Side-chain changes in a nanobody against a PilZ domain-containing protein

The target is a PilZ domain-containing protein from Shewanellaceae, possibly a single domain of it, and the binder is a 116-residue nanobody.

Target sequence: MPTTEKRRSTRIELDYLKVQLEWTDDNGLPRHQIVSCMDISQIGIRFECPFPFSLGSYVCITFNPGTDIAISVTGQVCRCATQALDTFHVALQINLEDAPQDFGEMN

Starting nanobody: EVQLVESGGGLVQAGGSLRLFCAASGFTLKGALVAWLRQAPGKRREWVALIFGRRLILYADSVKDRFTISRDNAKNTVSLQMNSLKPEDTAIYFCARAMPDDSILWGQGTQVTVSS

Predicted complex (target, then binder):
């Protein structure tokens, strides 16, 4: 019973840290939005935003936006779950072959 | 056997400093996503600082500009320098590594107590 009584996070929760998203919408227009990052793992990032994303979409996340330590990671949407009206939880899978050189030791 | 071991906790007066260390054995921390989290009595565990690779360093707003996370690959450690400590920083501090298999390896925790 310990696995069901102790909810273990498999990801590091970031308490809705603000990050910047950049993507191209379904009309081909560049978009950007500040959203809340929920958690991060070695291979994935989840965020909360007021609109959904299609599975397979590419999204760029920038941490510390607008600073000299800003870093960007591109991922592909692997899950989009509705939580409430105008609230969606979106999961990105980081492509290890496309990860920034300094993000991890994946190259 | 893999493990993380925290050290450096203790009692310090407000305005003081402490340095915590997280040492890994049985695996390398190089390139890993490593975080410090803390849990005060009666509160949920919250993240404090995170390092991933050489460039991704994040801080919770409550500790920004007071705490500095760093990695020493030669010693296989991650450390947390905590300056300008406040009583609200009192907590058990945990080191955690996000594993490639989507699990988290936790250290045992080290107590930090900041008296006013």
């Amino acid at each position: 019973m310990p696995t069901t009584e102790k909810r273990r996070s498999t990801r590091i929760e970031l308490d809705y840290l603000k990050v910047q998203l950049e993507w191209t919408d379904d009309n081909g227009l560049p978009r950007h939005q500040i959203v809340s990052c929920m958690d991060i793992s070695q291979i994935g990032i989840r965020f909360e935003c007021p609109f959904p994303f299609s599975l397979g979409s590419y999204v760029c996340i920038t941490f510390n936006p607008g600073t000299d330590i800003a870093i960007s990671v591109t991922g592909q949407v692997c899950r989009c779950a509705t939580q409430a009206l105008d609230t969606f939880h979106v999961a990105l899978q980081i492509n290890l072959e496309d990860a920034p050189q300094d993000f991890g030791e994946m190259n | 056997e893999v493990q993380l071991v925290e050290s450096g906790g203790g009692l310090v007066q407000a305005g003081g400093s402490l340095r915590l260390f997280c040492a890994a054995s049985g695996f390398t921390l190089k390139g890993a996503l490593v975080a410090w989290l803390r849990q005060a009595p009666g509160k949920r565990r919250e993240w404090v600082a995170l390092i991933f690779g050489r460039r991704l360093i994040l801080y919770a707003d409550s500790v920004k500009d007071r705490f500095t996370i760093s990695r020493d690959n030669a010693k296989n450690t991650v450390s947390l320098q905590m300056n300008s400590l406040k009583p609200e920083d009192t907590a058990i501090y945990f080191c955690a590594r996000a594993m490639p298999d989507d699990s988290i390896l936790w250290g045992q925790g080290t107590q930090v107590t900041v008296s006013s």

The site spans the target's N-terminal stretch through L17, its I40–I43 segment, and a patch around F63, N64 and I71. Numbering is sequential along each chain, not by an antibody scheme. Target residues are labelled as such, and all others are the nanobody's. All structures and binding effects are computed, not measured. Each step is compared with the baseline, the best design so far, and combines changes whose individual effects remain uncertain.

Step 1 is I57D+D102I. I57 in CDR2 grazes target N64, and D102 in CDR3 grazes target T10 and S41. Predicted binding after these changes is reduced. Both new residues remain marginal, and although P100 reaches target I43 and I104 pairs backbones with target S9, L58 leaves target L17. That lost hydrophobic contact may outweigh the gains.

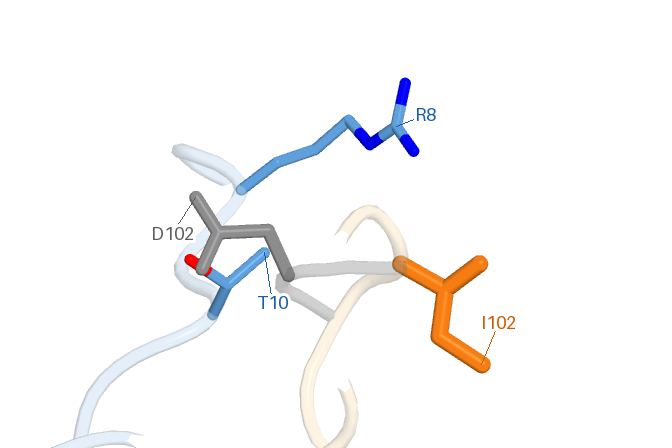
D102I beside target R8 and T10, with the old binder laid onto the new pose, the old side chain gray, the new one orange and target residues blue. Here and below, any dashes link polar atoms that lie close in one sampled model; a bond that most other predictions lack is treated as absent in the text.

Step 2, again from the starting design, is R55G+S103T+I104A. R55 lies against target I71 and forms a salt bridge with target D102, S103 brushes target T10, and I104 rests on target T10 and R11. The computed result is weaker binding. The nanobody moves and its D102 finds target R11 and S41, but the three new residues make only glancing contact. Glycine and alanine are probably too small to replace the lost packing.

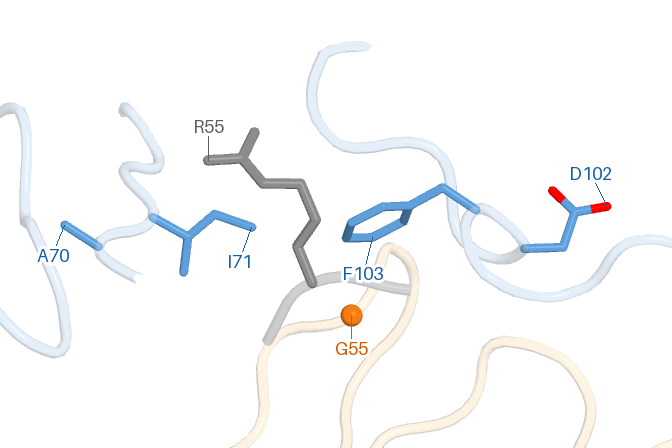
R55G with target A70, I71, D102 and F103.

Step 3 is L33Y+L50I+R54L. L33 in CDR1 sits on target I40 and S41, with a backbone hydrogen bond to target Q42. L50 skims target I12, L14 and I40, and R54 has no consistent partner. Grafting these onto the baseline greatly loosens its predicted grip. No reliable pose emerges, so contacts cannot explain the result, though tyrosine may fit poorly where leucine sat.

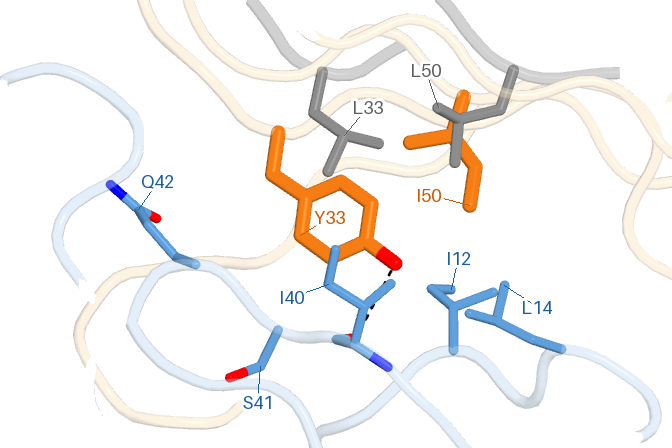
L33Y+L50I with target I12, L14 and I40–Q42.

Step 4 is L33V+L58I. L33 covers target I40 and S41, and L58 lies against target L17 and F63. Modelled binding is reduced. In an altered pose, V33 touches only target Q42, and I58 keeps target F63 but trades target L17 for L14. Both changes remain hydrophobic, which suggests that shape matters as well as chemistry.

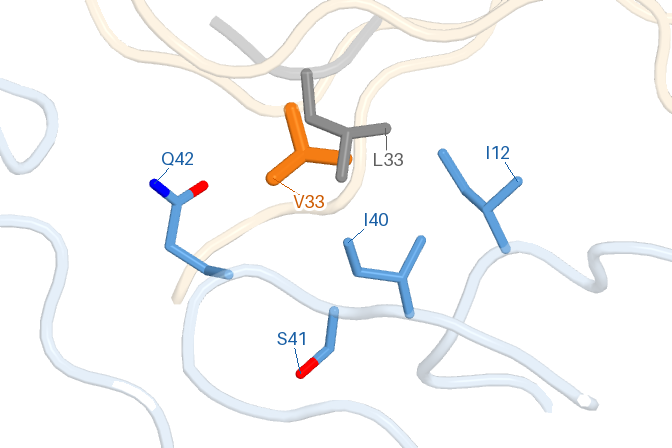
L33V with target I12 and I40–Q42.

Step 5 is L33M+L50N+I57Y. L33 holds target I40–Q42, while L50 lightly meets target I12, L14 and I40, and I57 target N64. The calculation gives much weaker binding. The nanobody resettles, with M33 on target I12 and I40 and a backbone hydrogen bond from Y57 to target N64. Position 33 no longer bonds to target Q42, and framework R44 loses its salt bridge to target E13. Polar N50 probably also suits its hydrophobic surroundings poorly.

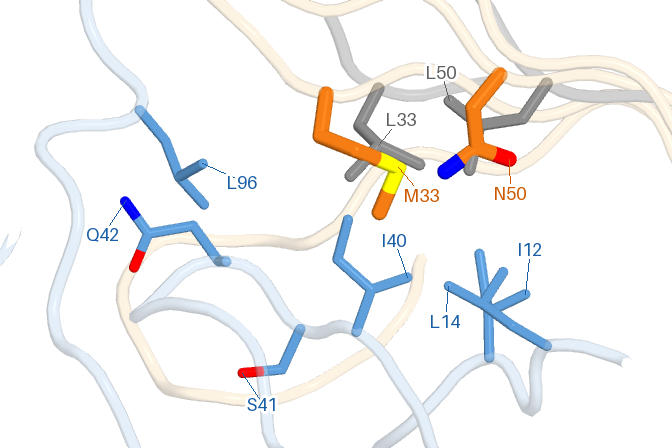
L33M+L50N with target I12, L14, I40–Q42 and L96.

Step 6 is L33S+R55H, replacing the leucine on target I40 and S41 and the arginine on target I71 and D102. The pair is expected to loosen the baseline's grip sharply. The complex cannot be modelled with confidence, leaving no contacts to interpret. Serine plausibly offers too little nonpolar surface, and histidine lacks arginine's reach and dependable charge.

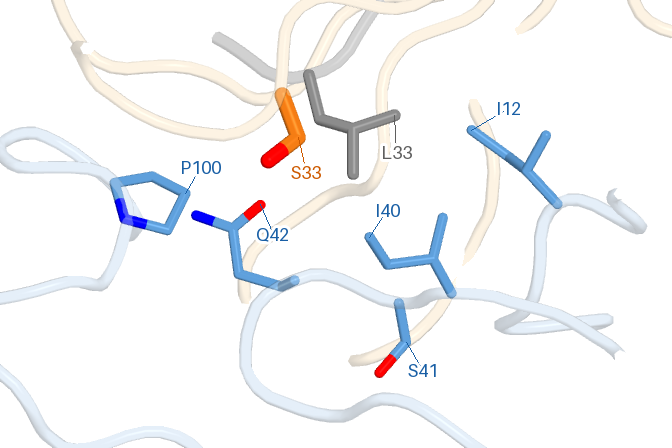
L33S with target I12, I40–Q42 and P100.

Step 7 is F52D+Y59D+I104V. F52 rests against target I40 and Q42, Y59 has no regular contact, and I104 meets target T10 and R11. Predicted binding declines. The pose changes and V104 keeps its predecessor's partners, but neither aspartate engages the target and L33 leaves target S41. Losing the aromatic cover over target I40 is a likely cost.

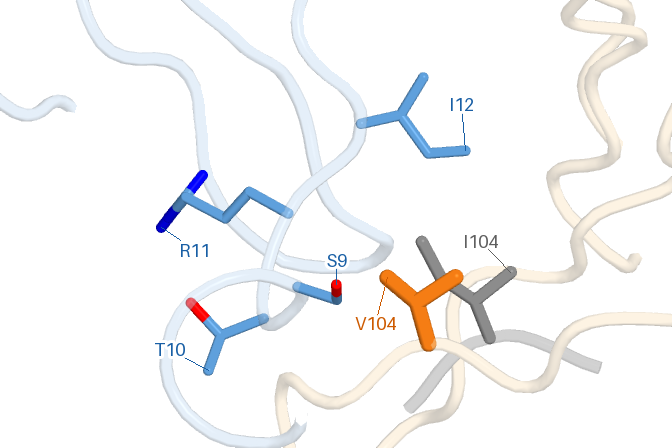
I104V with target S9–I12.

Step 8 is Y59N+A96M. Y59 is essentially free of the target, and A96 just reaches target I12. The computed effect is weaker binding. M96 does settle against target I12, as does L33, but the nanobody shifts, drawing R55 off target I71 and L58 off target L17. Extra bulk here may displace CDR2.

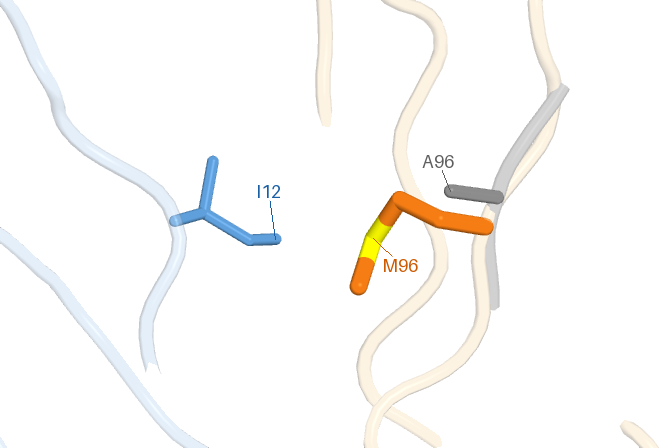
A96M with target I12.

Step 9 is K30S+F52W+I104L. K30 has no consistent partner, F52 contacts target I40 and Q42, and I104 contacts target T10 and R11. Adding these to the baseline tightens its predicted grip, and all three are carried forward. In an adjusted pose, S30 stays free, W52 adds target I94 to its partners, and L104 lies on target T10 and I12. The larger ring and the differently branched chain probably bury more hydrophobic surface.

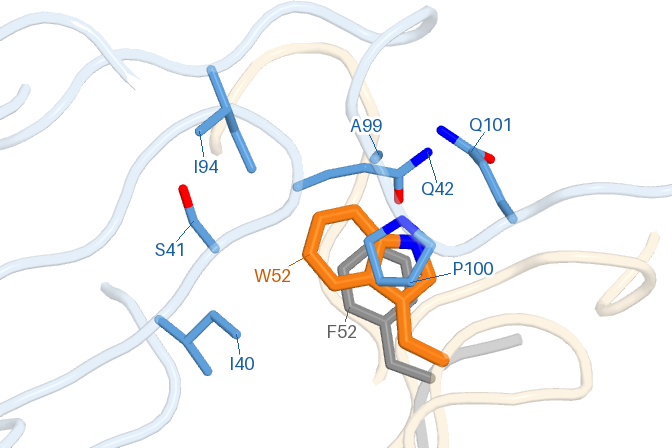
F52W with target I40–Q42, I94 and A99–Q101.

Step 10 is L50F+R55K+L104K. In the new baseline, L50 rests on target I12, R55 on target I71, and L104 on target T10 and I12. Modelled binding is greatly reduced, and the baseline stands. F50 adds target I40, but L33 loses it, and K55 only skims target I71. K104 exchanges its packing for hydrogen bonds to the backbone of target E5 and R11, apparently a poor trade, since such bonds compete with water.

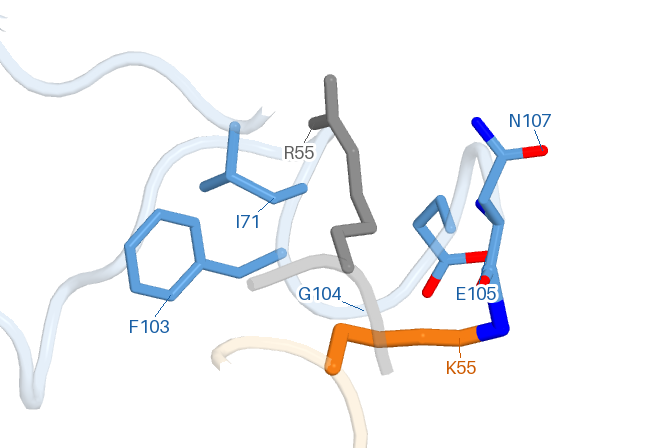
R55K with target I71, F103–E105 and N107.

Step 11 is I57Y+L58F+L104N. The backbone of I57 bonds to target N64, L58 meets target L17 and F63, and L104 meets target T10 and I12. Much weaker binding is computed. Y57 and F58 keep those contacts, while N104 turns to target S9 and the backbone of target R11. As the nanobody moves, framework W47 loses its hydrogen bond to target L14 and L50 leaves target I12. Again, a polar residue at 104 seems a poor substitute for hydrophobic packing.

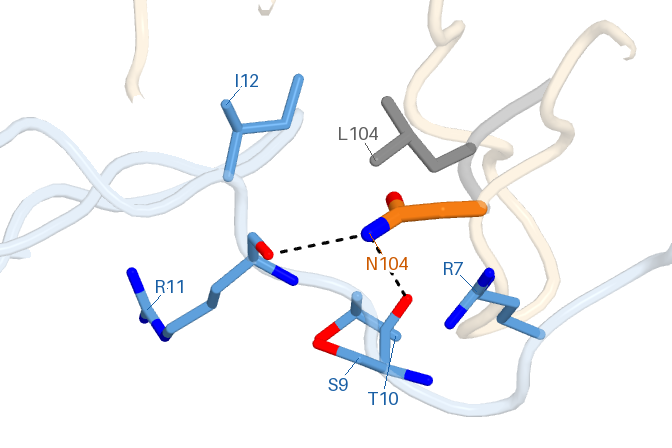
L104N with target R7 and S9–I12.

Step 12 is R97M+D102H. R97 hydrogen-bonds to target Q42, while D102 hydrogen-bonds to target S41 and leans on target I43. Grafting these on improves the predicted grip, and both join the baseline. M97 has no regular target contact and H102 keeps only target I43, but L33 and A98 now lie against target Q42, and the L33 backbone bonds to it. The benefit may be indirect, with the loops seating better around this glutamine.

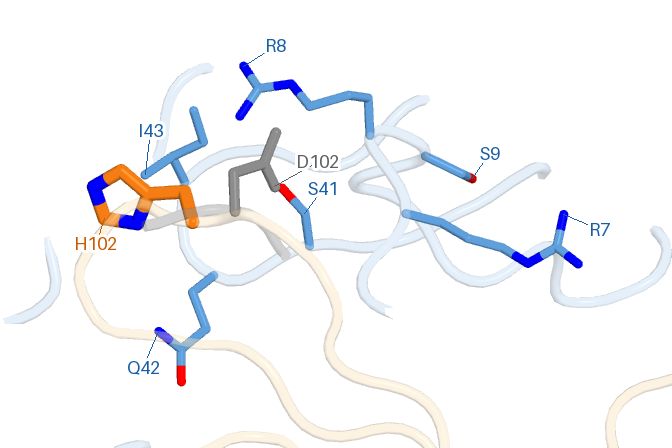
D102H with target R7–S9 and S41–I43.

Step 13 is W52Y+R54D+H102D. W52 covers target I40, Q42 and I94, R54 now forms a salt bridge with target D102, and H102 touches target I43. Predicted binding is reduced, so the changes are dropped. Y52 hydrogen-bonds to target Q42 and reaches target L96 but leaves both isoleucines, D54 loses the bridge, and the nanobody's D102 moves to target T10. The new hydrogen bonds probably cannot repay the lost packing and charge pairing.

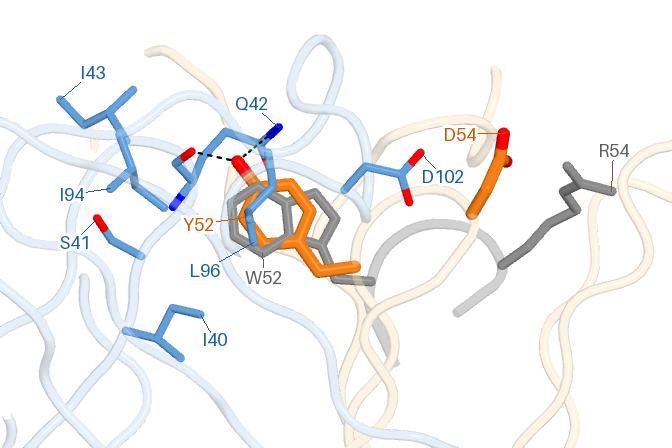
W52Y+R54D with target I40–I43, I94, L96 and D102.

Step 14 is G53D+L105N. G53 has no lasting target contact, and L105 lies against target K6. The computation indicates far weaker binding. Neither new residue engages the target, the nanobody shifts, and the L33 backbone bond to target Q42 disappears. Lost packing at 105 may contribute, as may a loop shape that depends on glycine.

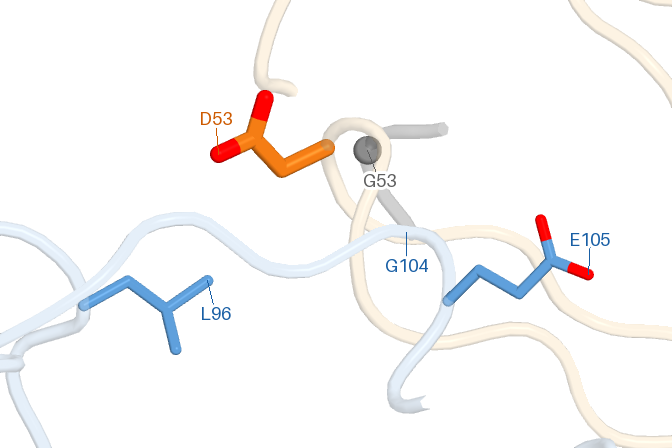
G53D with target L96, G104 and E105.

Step 15 is S30R+L58Q+A98M. S30 is unengaged, L58 rests on target L17 and F63, and A98 on target Q42. These changes markedly loosen the modelled grip. R30 reaches target E105, Q58 gives up target F63 for a hydrogen bond to target N64, and M98 spreads onto target T10 and S41. L104 loses target T10, perhaps crowded out, and L50 loses target I12. The added contacts seem to come at the expense of the leucines' packing.

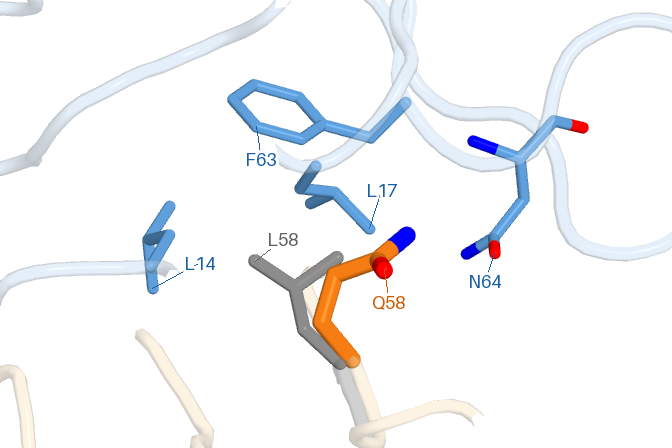
L58Q with target L14, L17, F63 and N64.

Step 16 is L33H+G53T+A96G. L33 spans target I40–Q42, G53 is unengaged, and A96 grazes target I12. Predicted binding falls steeply. In a displaced pose, T53 meets target L96, but H33 retains only target Q42, without the backbone bond, and G96 has no partner. L50 and H102 also lose target I12 and I43. Histidine probably matches this surface less well than leucine.

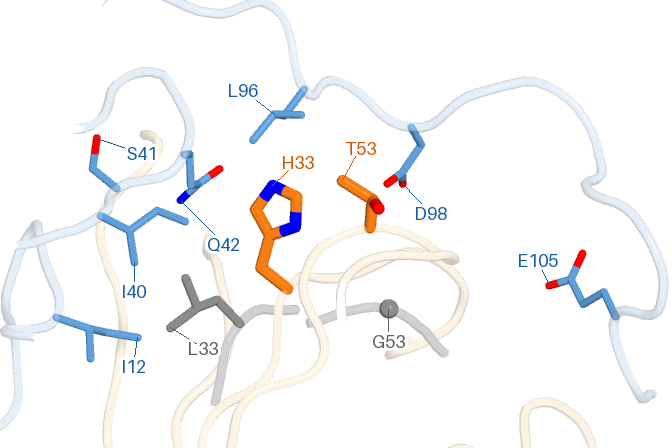
L33H+G53T with target I12, I40–Q42, L96, D98 and E105.

The best design is the baseline from step 12, carrying K30S+F52W+R97M+D102H+I104L. It is predicted to bind better than the start, with a confidently modelled interface.

Final nanobody: EVQLVESGGGLVQAGGSLRLFCAASGFTLSGALVAWLRQAPGKRREWVALIWGRRLILYADSVKDRFTISRDNAKNTVSLQMNSLKPEDTAIYFCAMAMPDHSLLWGQGTQVTVSS

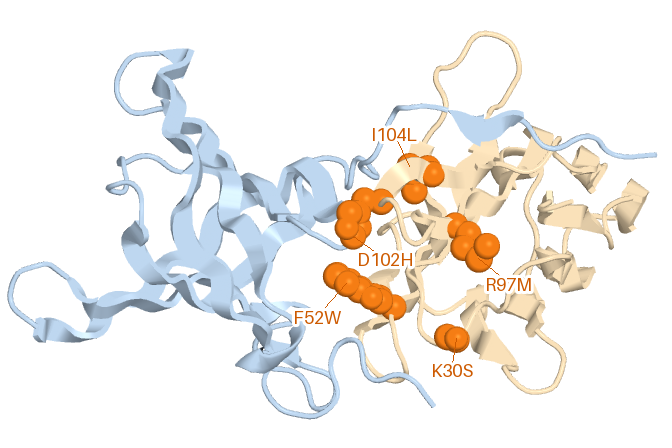
The final complex, with the target pale blue, the nanobody pale orange and side chains that differ from the start as orange spheres.

The predictions favor well-fitted hydrophobic side chains: leucine at 33 on target I40–Q42, tryptophan at 52 reaching target I40 and I94, leucines at 50 and 104 on target I12, and leucine at 58 on target L17 and F63. They also favor M97 together with H102, the latter on target I43. The preferred design retains framework W47 along target E13–D15, R44 paired with target E13 and D15, R54 paired with target D102, R55 and L56 on target I71, and L105 on target K6.

The predictions disfavor every combination tried that replaces L33, L50, G53, R55 or L58, puts a polar residue at 104 or 105, or enlarges A96 or A98. These are trends across grouped changes, but they suggest that this target rarely rewards a new hydrogen bond gained at the cost of hydrophobic packing.